Side-chain replacements in a minibinder against a bacterial aldo/keto reductase

Our target is a bacterial aldo/keto reductase, with this sequence: RRANAILGEAGFAVSAVQNHYSLLYRSSEYAGILDYCRNNNMTFFAYMVLEQGALSGRYNTTRPMPVGSDRAVKYNPVLPQLEELTKAMAEMGKEKNASVAQVAIAWAISKGAVPLIGATKVQHVLDAAKASTFMLDNDEIKRLESLADDAGIDTRGSWEASMELIS

Our starting design is a minibinder of 66 residues: SRFDPSARYLIIIFEDDGKTYALLINLDTGERDIQPLSDLFKVEDVDKNPAVEVDKDGFLHLYRRH

Folding the sequences together gives this model.
């Protein structure tokens, strides 16, 4: 893991882990890293929670990510497989007066992660912060995870795939 | 104003005037704090080369640049 290590501080008396974690990529959960962090008072920082926008609700087959970007190459081909998941997230969001992105963020919070969410406009900061105002229950979490599993999408980065081949 | 490792958080990373900040929202108390991103992630490595990219939709992506 070359890019995402977080060093603990003696002054904090706390160590942390920062890993790729989203509805579409839950490797740290399956490897027991989330449980390890919880049991050892370590913070788990989750990045790529929105999968570069694929889980934001802004993109679908009719409105794909702008062509010419690295993320469009990665995610546009799989937007059809995401349709059932993002539709369920939108429905849950309506009930909570929340966006698809906010549901994705709330999911990560419910799993015990600290999401790291990027924003470049004040409106996006305020929108992301709204994910702190509601919670998902266990049935909602299970439904989203089941739909994500059914999508069968591999969102690993190239280095993540290489590490899995070595093990 | 300090990160409390026993609390739950949401962290929003944003850029202002070319500098990168983190908004920390303590989900247990509702307290909010803004600090430079470098204060949140301490790196002892002399060759510090973190990359933060802004996508067209306003999301920051934190990764290590090569």

Every structure and binding outcome here is a computed prediction, and none has been measured.

We begin with I13→V/N49→G/V54→L, whose predicted affinity rises above that of the starting design. Binder position 13 keeps its backbone hydrogen bonds to the target's I117 and A119, and position 49 has no lasting contact either way. The longer leucine at 54 reaches the target's G118. The pose also shifts, bringing binder D57 against target R71 and binder F59 against target Q52 and G53, while binder P5 and I12 leave target V14 and A129, respectively. We cannot divide the credit, and all three replacements carry forward. This mutant becomes the parent, the best design so far, on which the next is built.

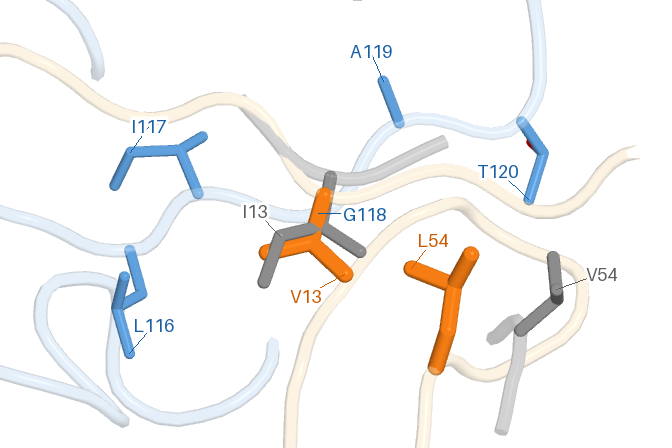
I13→V/V54→L beside target residues L116 to T120, with old side chains in gray, new ones in orange and the target's residues in blue. Dashes in these pictures mark polar contacts in a single prediction; the text counts only contacts that most of the models share.

The binder is next changed by L54→V/D57→Q/L62→F, and predicted binding suffers. Valine at 54 gives up the target's G118 and only grazes A119 and T120. Glutamine at 57 still lies against target R71 but, being neutral, loses the salt bridge. Where binder L62 rested on target H20, Y47 and M48, phenylalanine keeps only Y47. The pose moves too, and any of these changes could contribute. We keep the parent.

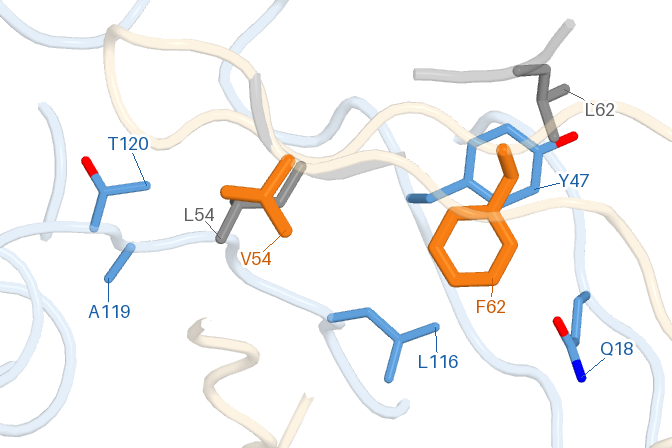
L54→V/L62→F near target Y47, A119 and T120, with the old binder superimposed on the new pose.

If the binder undergoes F3→L/F14→V/D57→S, its complex is expected to form far less readily. No reliable pose emerges, so we can only reason from the parent. There, binder F3 lies on target T43 and F45, binder F14 brushes target A119, and binder D57 pairs with target R71. Removing two aromatic rings and a charge at once may take away too much support.

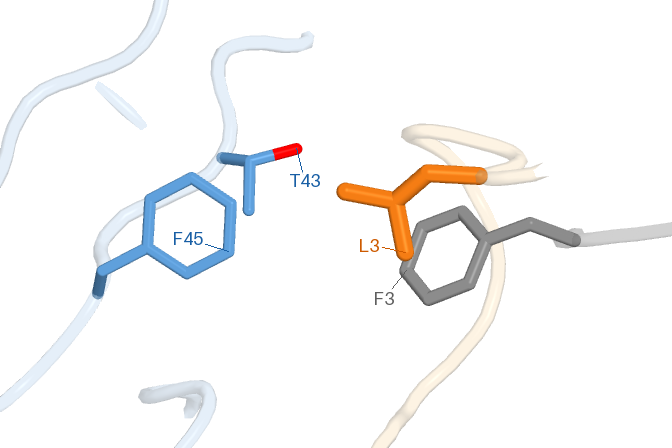
F3→L beside the target's T43 and F45.

Now A51→I: this leaves predicted affinity about where it is. Position 51, on the binder's fourth strand, makes no stable contact as either residue, so the extra hydrophobic bulk presumably has nothing to cover. Binder I12 regains target A129, without a clear benefit, and the parent stays.

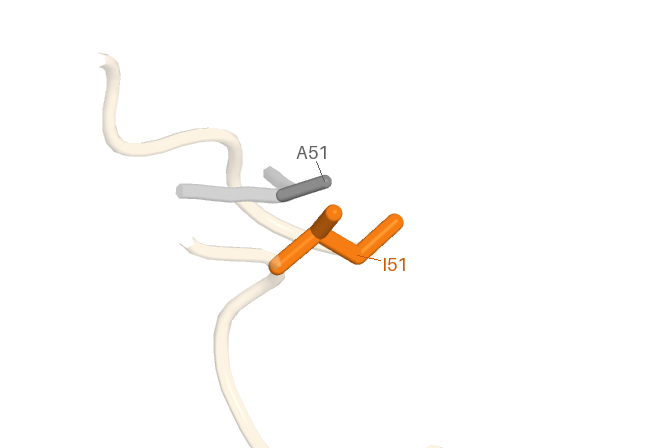
A51→I with the old binder superimposed on the new pose and no target residue near enough to draw.

The L10→M/F41→L/L54→F mutant seems, in prediction, to bind far less strongly than the parent. Its position on the target is uncertain. In the parent, binder L10 sits on target P115, binder F41 on target Q18 and F45, and binder L54 on target G118. All three replacements stay hydrophobic, which suggests that shape matters at one or more of these sites.

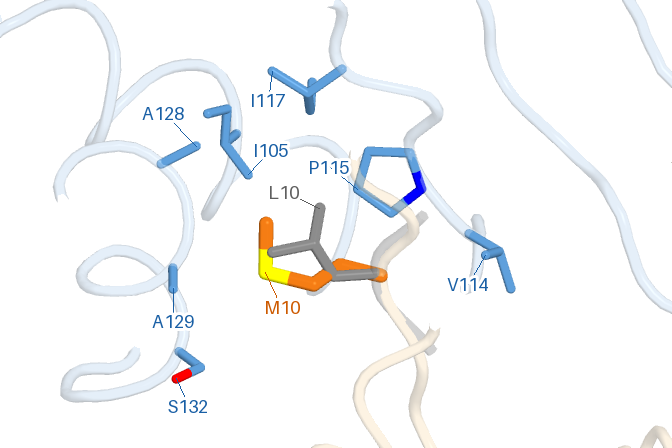
L10→M among target residues including I105, P115 and I117.

With L10→V alone, modelled affinity sinks below the parent's. This residue on the binder's first strand still meets the target's P115, but the pose shifts. Valine is shorter than leucine and branches next to the backbone, so it probably fits this hydrophobic spot less well. Notice that a residue can keep its partner and still be a poorer choice. Leucine stays.

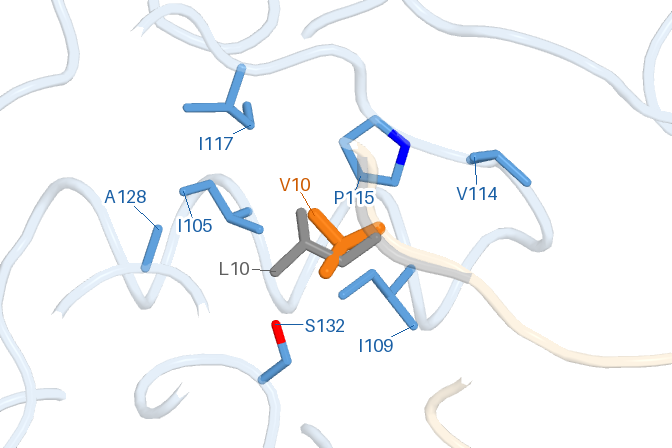
L10→V with the target's I105, I109, P115 and I117 around it.

We change the binder by Y9→E/R32→Q/F59→N, and what follows is a large predicted loss of binding. In the parent, binder Y9 covers target V114, binder R32 just reaches target A129, and binder F59 nestles among target Q52, G53, S56, R58 and R71. Trading two rings for smaller polar groups plausibly costs much of that packing, though the mutant gives us no dependable structure to check.

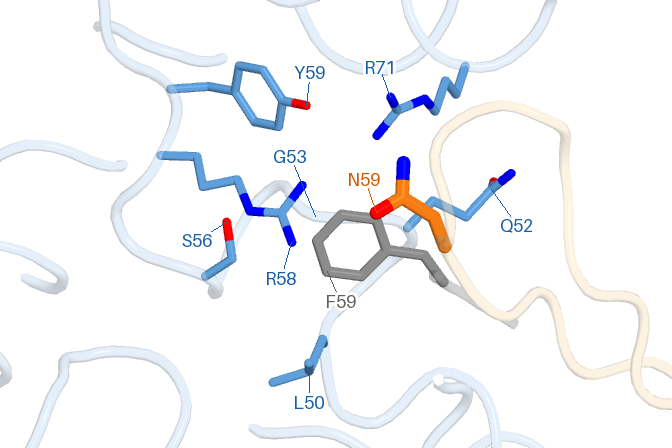
F59→N near target Q52, G53, S56, R58 and R71, with the mutant superimposed on the parent's pose.

Give the binder L27→K, and the complex is predicted to form far less readily. The parent's L27, in a loop, lies against I109 and S132 on the target's helices. With lysine there, the binder has no convincing placement. Because this replacement comes alone, we can assign it the loss. The likely reason is that a charged group is costly to bury against isoleucine, where leucine is well suited.

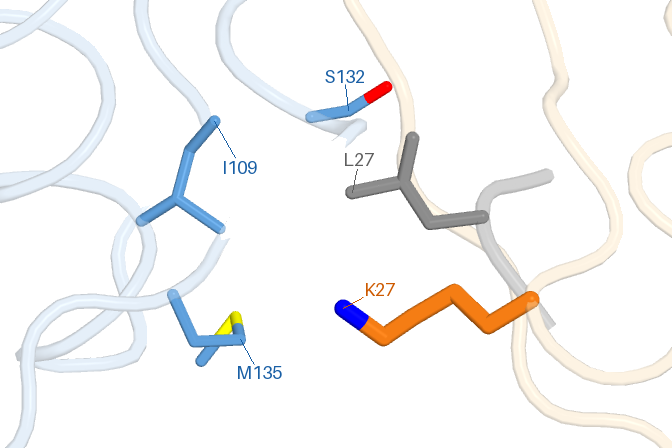
L27→K beside the target's I109, S132 and M135.

Consider V13→K/F59→S/H61→M: it greatly weakens computed affinity. The parent's V13 pairs its backbone with target I117 and A119, while the binder's F59 and H61, on the fifth strand, both touch target Q52. A long charged side chain might disturb the strand pairing, and serine cannot cover the surface that phenylalanine does. Without a trustworthy pose, both remain guesses.

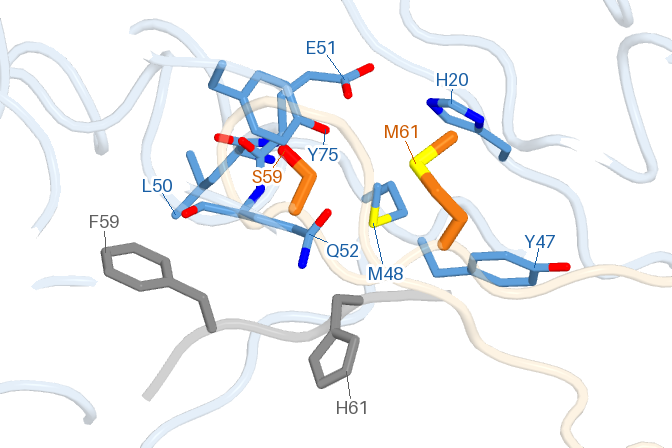
F59→S/H61→M near target Y47, M48 and Q52, with the mutant overlaid on the parent's pose.

It appears from the prediction that R8→L/L62→M/R64→S binds less strongly than the parent. Leucine at binder position 8 settles on target I109 and G112, where arginine only skimmed I109 and M135. Methionine at 62 keeps target Y47, trades H20 and M48 for Q18, and makes a backbone hydrogen bond to target W159, which serine at 64 also brushes. Binder I12 regains target A129. With this many gains, the contacts do not readily explain the decline, and the parent stands.

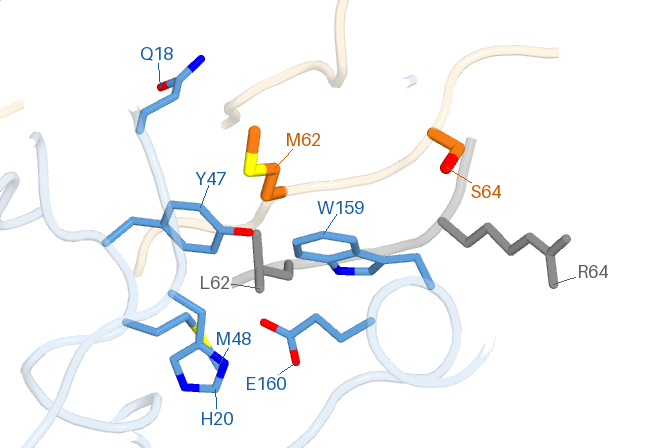
L62→M/R64→S among the target's Q18, H20, Y47, M48 and W159.

The F3→Y/Y9→F/K42→V mutant's expected affinity falls far below the parent's, and its pose is unresolved. Binder F3, against target T43 and F45, gains a hydroxyl. Binder Y9, against target V114, loses one. Binder K42 has no regular partner on the target to lose. The old contacts offer little explanation for so large an effect, and we cannot assume that even the conservative aromatic exchanges are harmless.

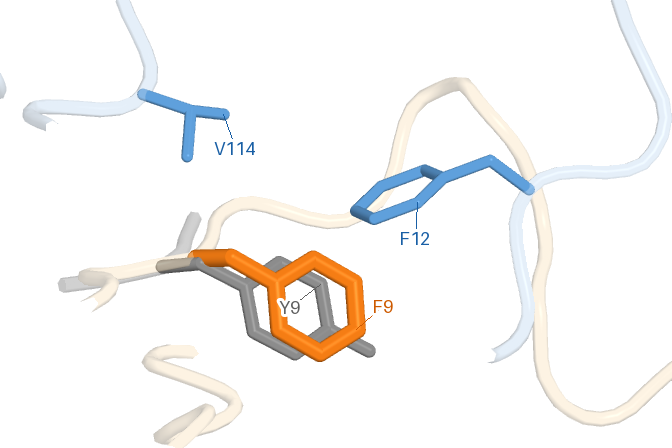
Y9→F beside the target's F12 and V114.

The binder now receives P50→I/D55→Q/D57→E, and modelled binding is severely impaired. In the parent, binder P50 rests on target W159, binder D55 lightly touches target R71 and T120, and binder D57 forms the salt bridge to R71. Glutamate keeps that charge but carries it farther out, and losing proline may loosen the loop. No credible pose is available to distinguish these possibilities.

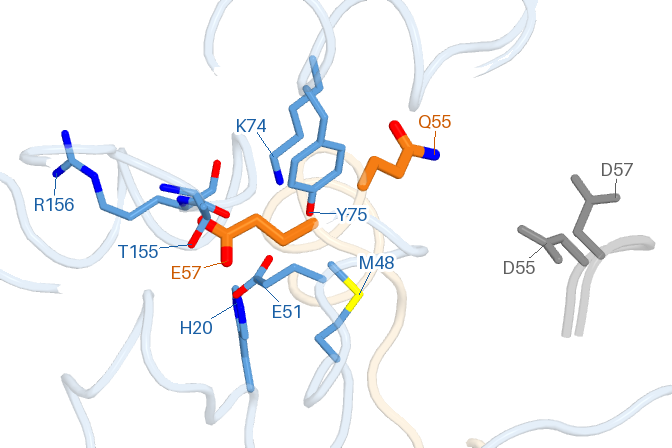
D55→Q/D57→E near target E51, K74, Y75 and R156, with the mutant overlaid on the parent's pose.

If the binder undergoes L40→D, its complex is predicted to form far more readily. The leucine in this binder loop lay on target F45, whereas aspartate has no persistent contact at all. The pose rearranges: binder F41 leaves target Q18 and F45, binder L54 leaves target G118, binder V43 moves onto target G118 and A119, and binder I12 recovers target A129. One reading is that aspartate, which prefers water, releases the loop from an arrangement that prevented a better overall fit. So a hydrophobic contact is not always worth keeping. This mutant is our new parent.

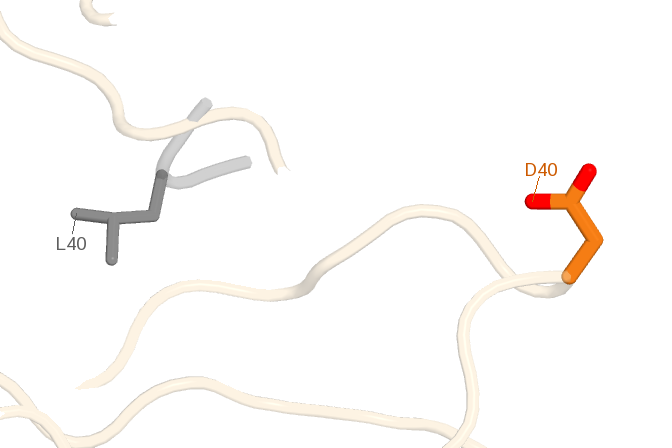
L40→D with the old binder overlaid on the new pose and no target residue close enough to show.

Take A51→I again, on this parent: computed affinity is essentially unchanged. Alanine at binder position 51 now grazes target Q18, and isoleucine grazes both Q18 and I166. As before, the position seems too peripheral for added bulk to count, and we keep alanine.

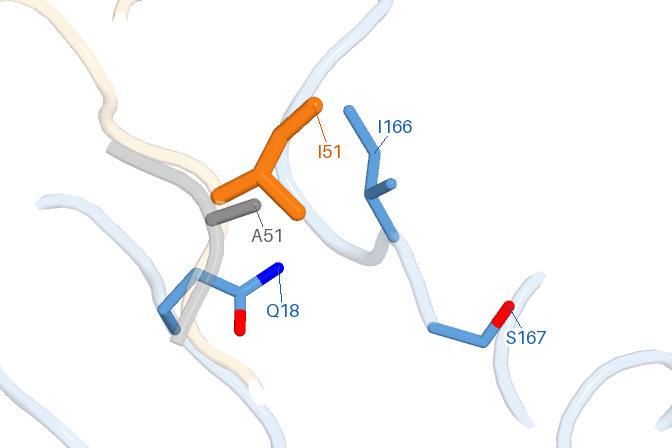
A51→I near the target's Q18, I166 and S167.

The I25→P/V52→D/D57→T mutant looks, by prediction, to bind far less strongly than the parent, and it finds no well-defined pose. The parent's I25 touches target A129, and its V52 lies on target Q18 and F45, with a backbone hydrogen bond to Q18. Binder D57 has by now lost its steady partner. Proline could disrupt the binder's second strand, and aspartate at 52 would put a charge against an aromatic ring. Either might account for the loss.

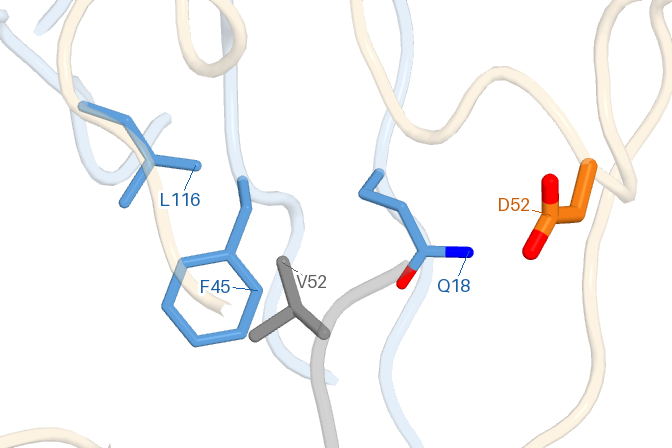
V52→D near target Q18, F45 and L116, with the mutant superimposed on the parent's pose.

For Y9→R, predicted affinity drops below the parent's. Arginine still reaches the target's V114, but elsewhere binder F3 loses target F45, and binder V52 loses its hydrogen bond to target Q18. A flexible, charged side chain probably seats less well on valine than a flat ring does, and the effect seems to travel across the interface. We retain tyrosine.

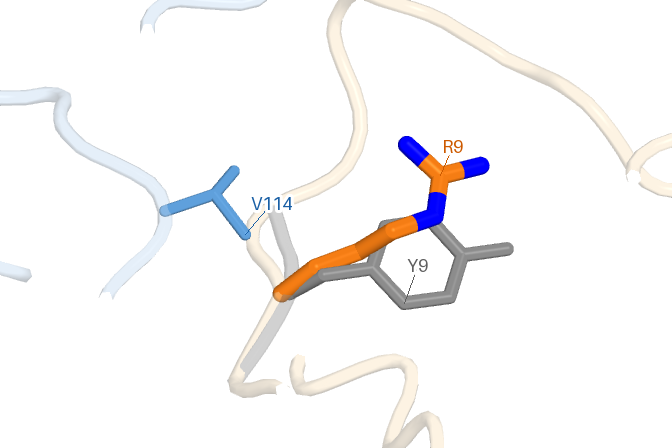
Y9→R beside the target's V114.

The binder is changed by R2→I/L10→E/V52→T, and the computed result is weaker binding. Binder position 2 has no settled contact before or after. Glutamate at 10 still lies on target I105 and P115, but brings a charge to nonpolar partners. Threonine at 52 stays against target Q18 and F45 while losing the backbone hydrogen bond. Added polarity at these two sites is a plausible cause, though neither is isolated here. The parent is unchanged.

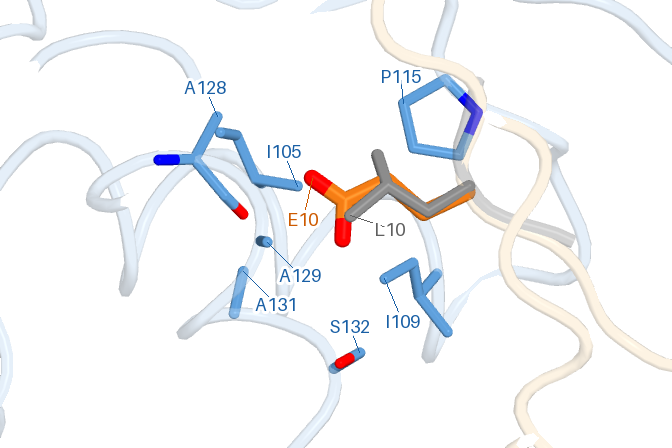
L10→E among target residues including I105, I109, P115 and A128.

With L54→V/D57→Q/L62→M in the binder, the complex is expected to form more readily. Valine at 54 sits against target V14, which leucine only brushed. Position 57 has no stable contact either way, and methionine at 62 gains a light touch on target L116. Recall that each of these replacements appeared earlier in a mutant that fared worse. In that earlier pose, binder L54, D57 and L62 all had substantial contacts to lose. After L40→D they have little, which may explain the reversal. All three replacements are kept, and the credit belongs to the set.

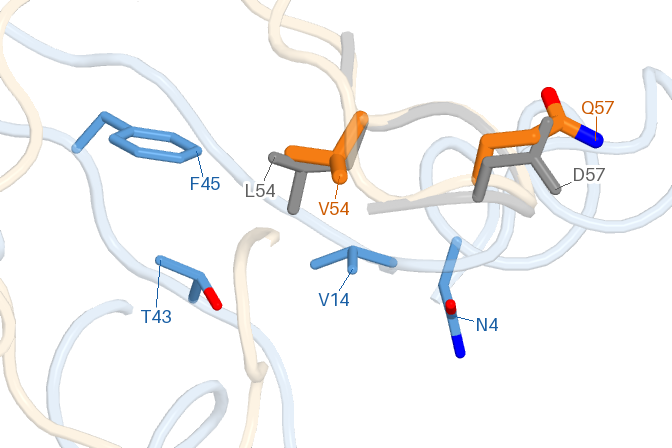
L54→V/D57→Q with the target's N4, V14, T43 and F45.

That mutant is the best design overall, with a confidently modelled interface and predicted binding far better than at the start. It carries I13→V/L40→D/N49→G/D57→Q/L62→M, with position 54 back at its original valine. Here is its sequence: SRFDPSARYLIIVFEDDGKTYALLINLDTGERDIQPLSDDFKVEDVDKGPAVEVDKQGFLHMYRRH

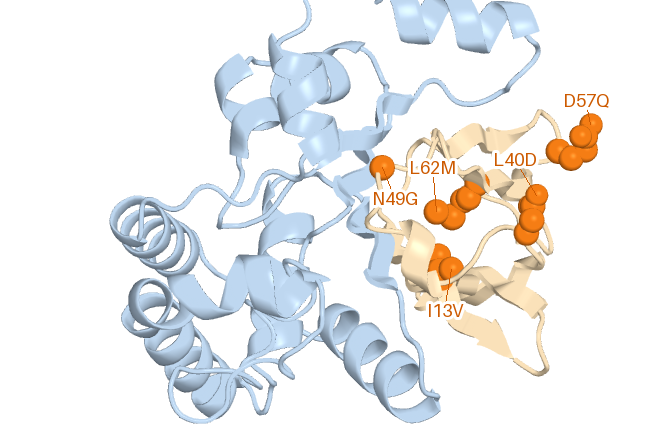
The whole final complex, with the target in pale blue, the binder in pale orange and side chains that differ from the start as orange spheres.

So what does this target want from a binder? The predictions favor a first strand that pairs backbone to backbone with the target, through binder I11 and V13 and target P115, I117 and A119. Around that pairing they favor largely nonpolar side chains: tyrosine at 9 for target V114, leucine at 10 for target I105 and P115, and leucine at 27 for target I109 and S132. Single replacements support those three choices. Binder I12, F14 and I25 cover the target helix bearing V125, A128 and A129, although their preferences are not tested separately.

The predictions also favor hydrophobic cover for target F45, supplied by binder F3, I11, V52 and L60, with binder V52 hydrogen bonding to target Q18. Compact valines at binder 43 and 54 meet target G118 and V14, respectively. At binder position 40, aspartate with no fixed partner is strongly preferred to leucine on target F45.

What they disfavor is a positive charge at binder 9 or 27, the shorter valine at 10 and, less certainly, polar groups at 10 or 52 and proline at 25. Extra bulk at 51 brings nothing. At 54, 57 and 62, the favored side chains appear to depend on the pose, so replacements there deserve another look whenever the binder moves.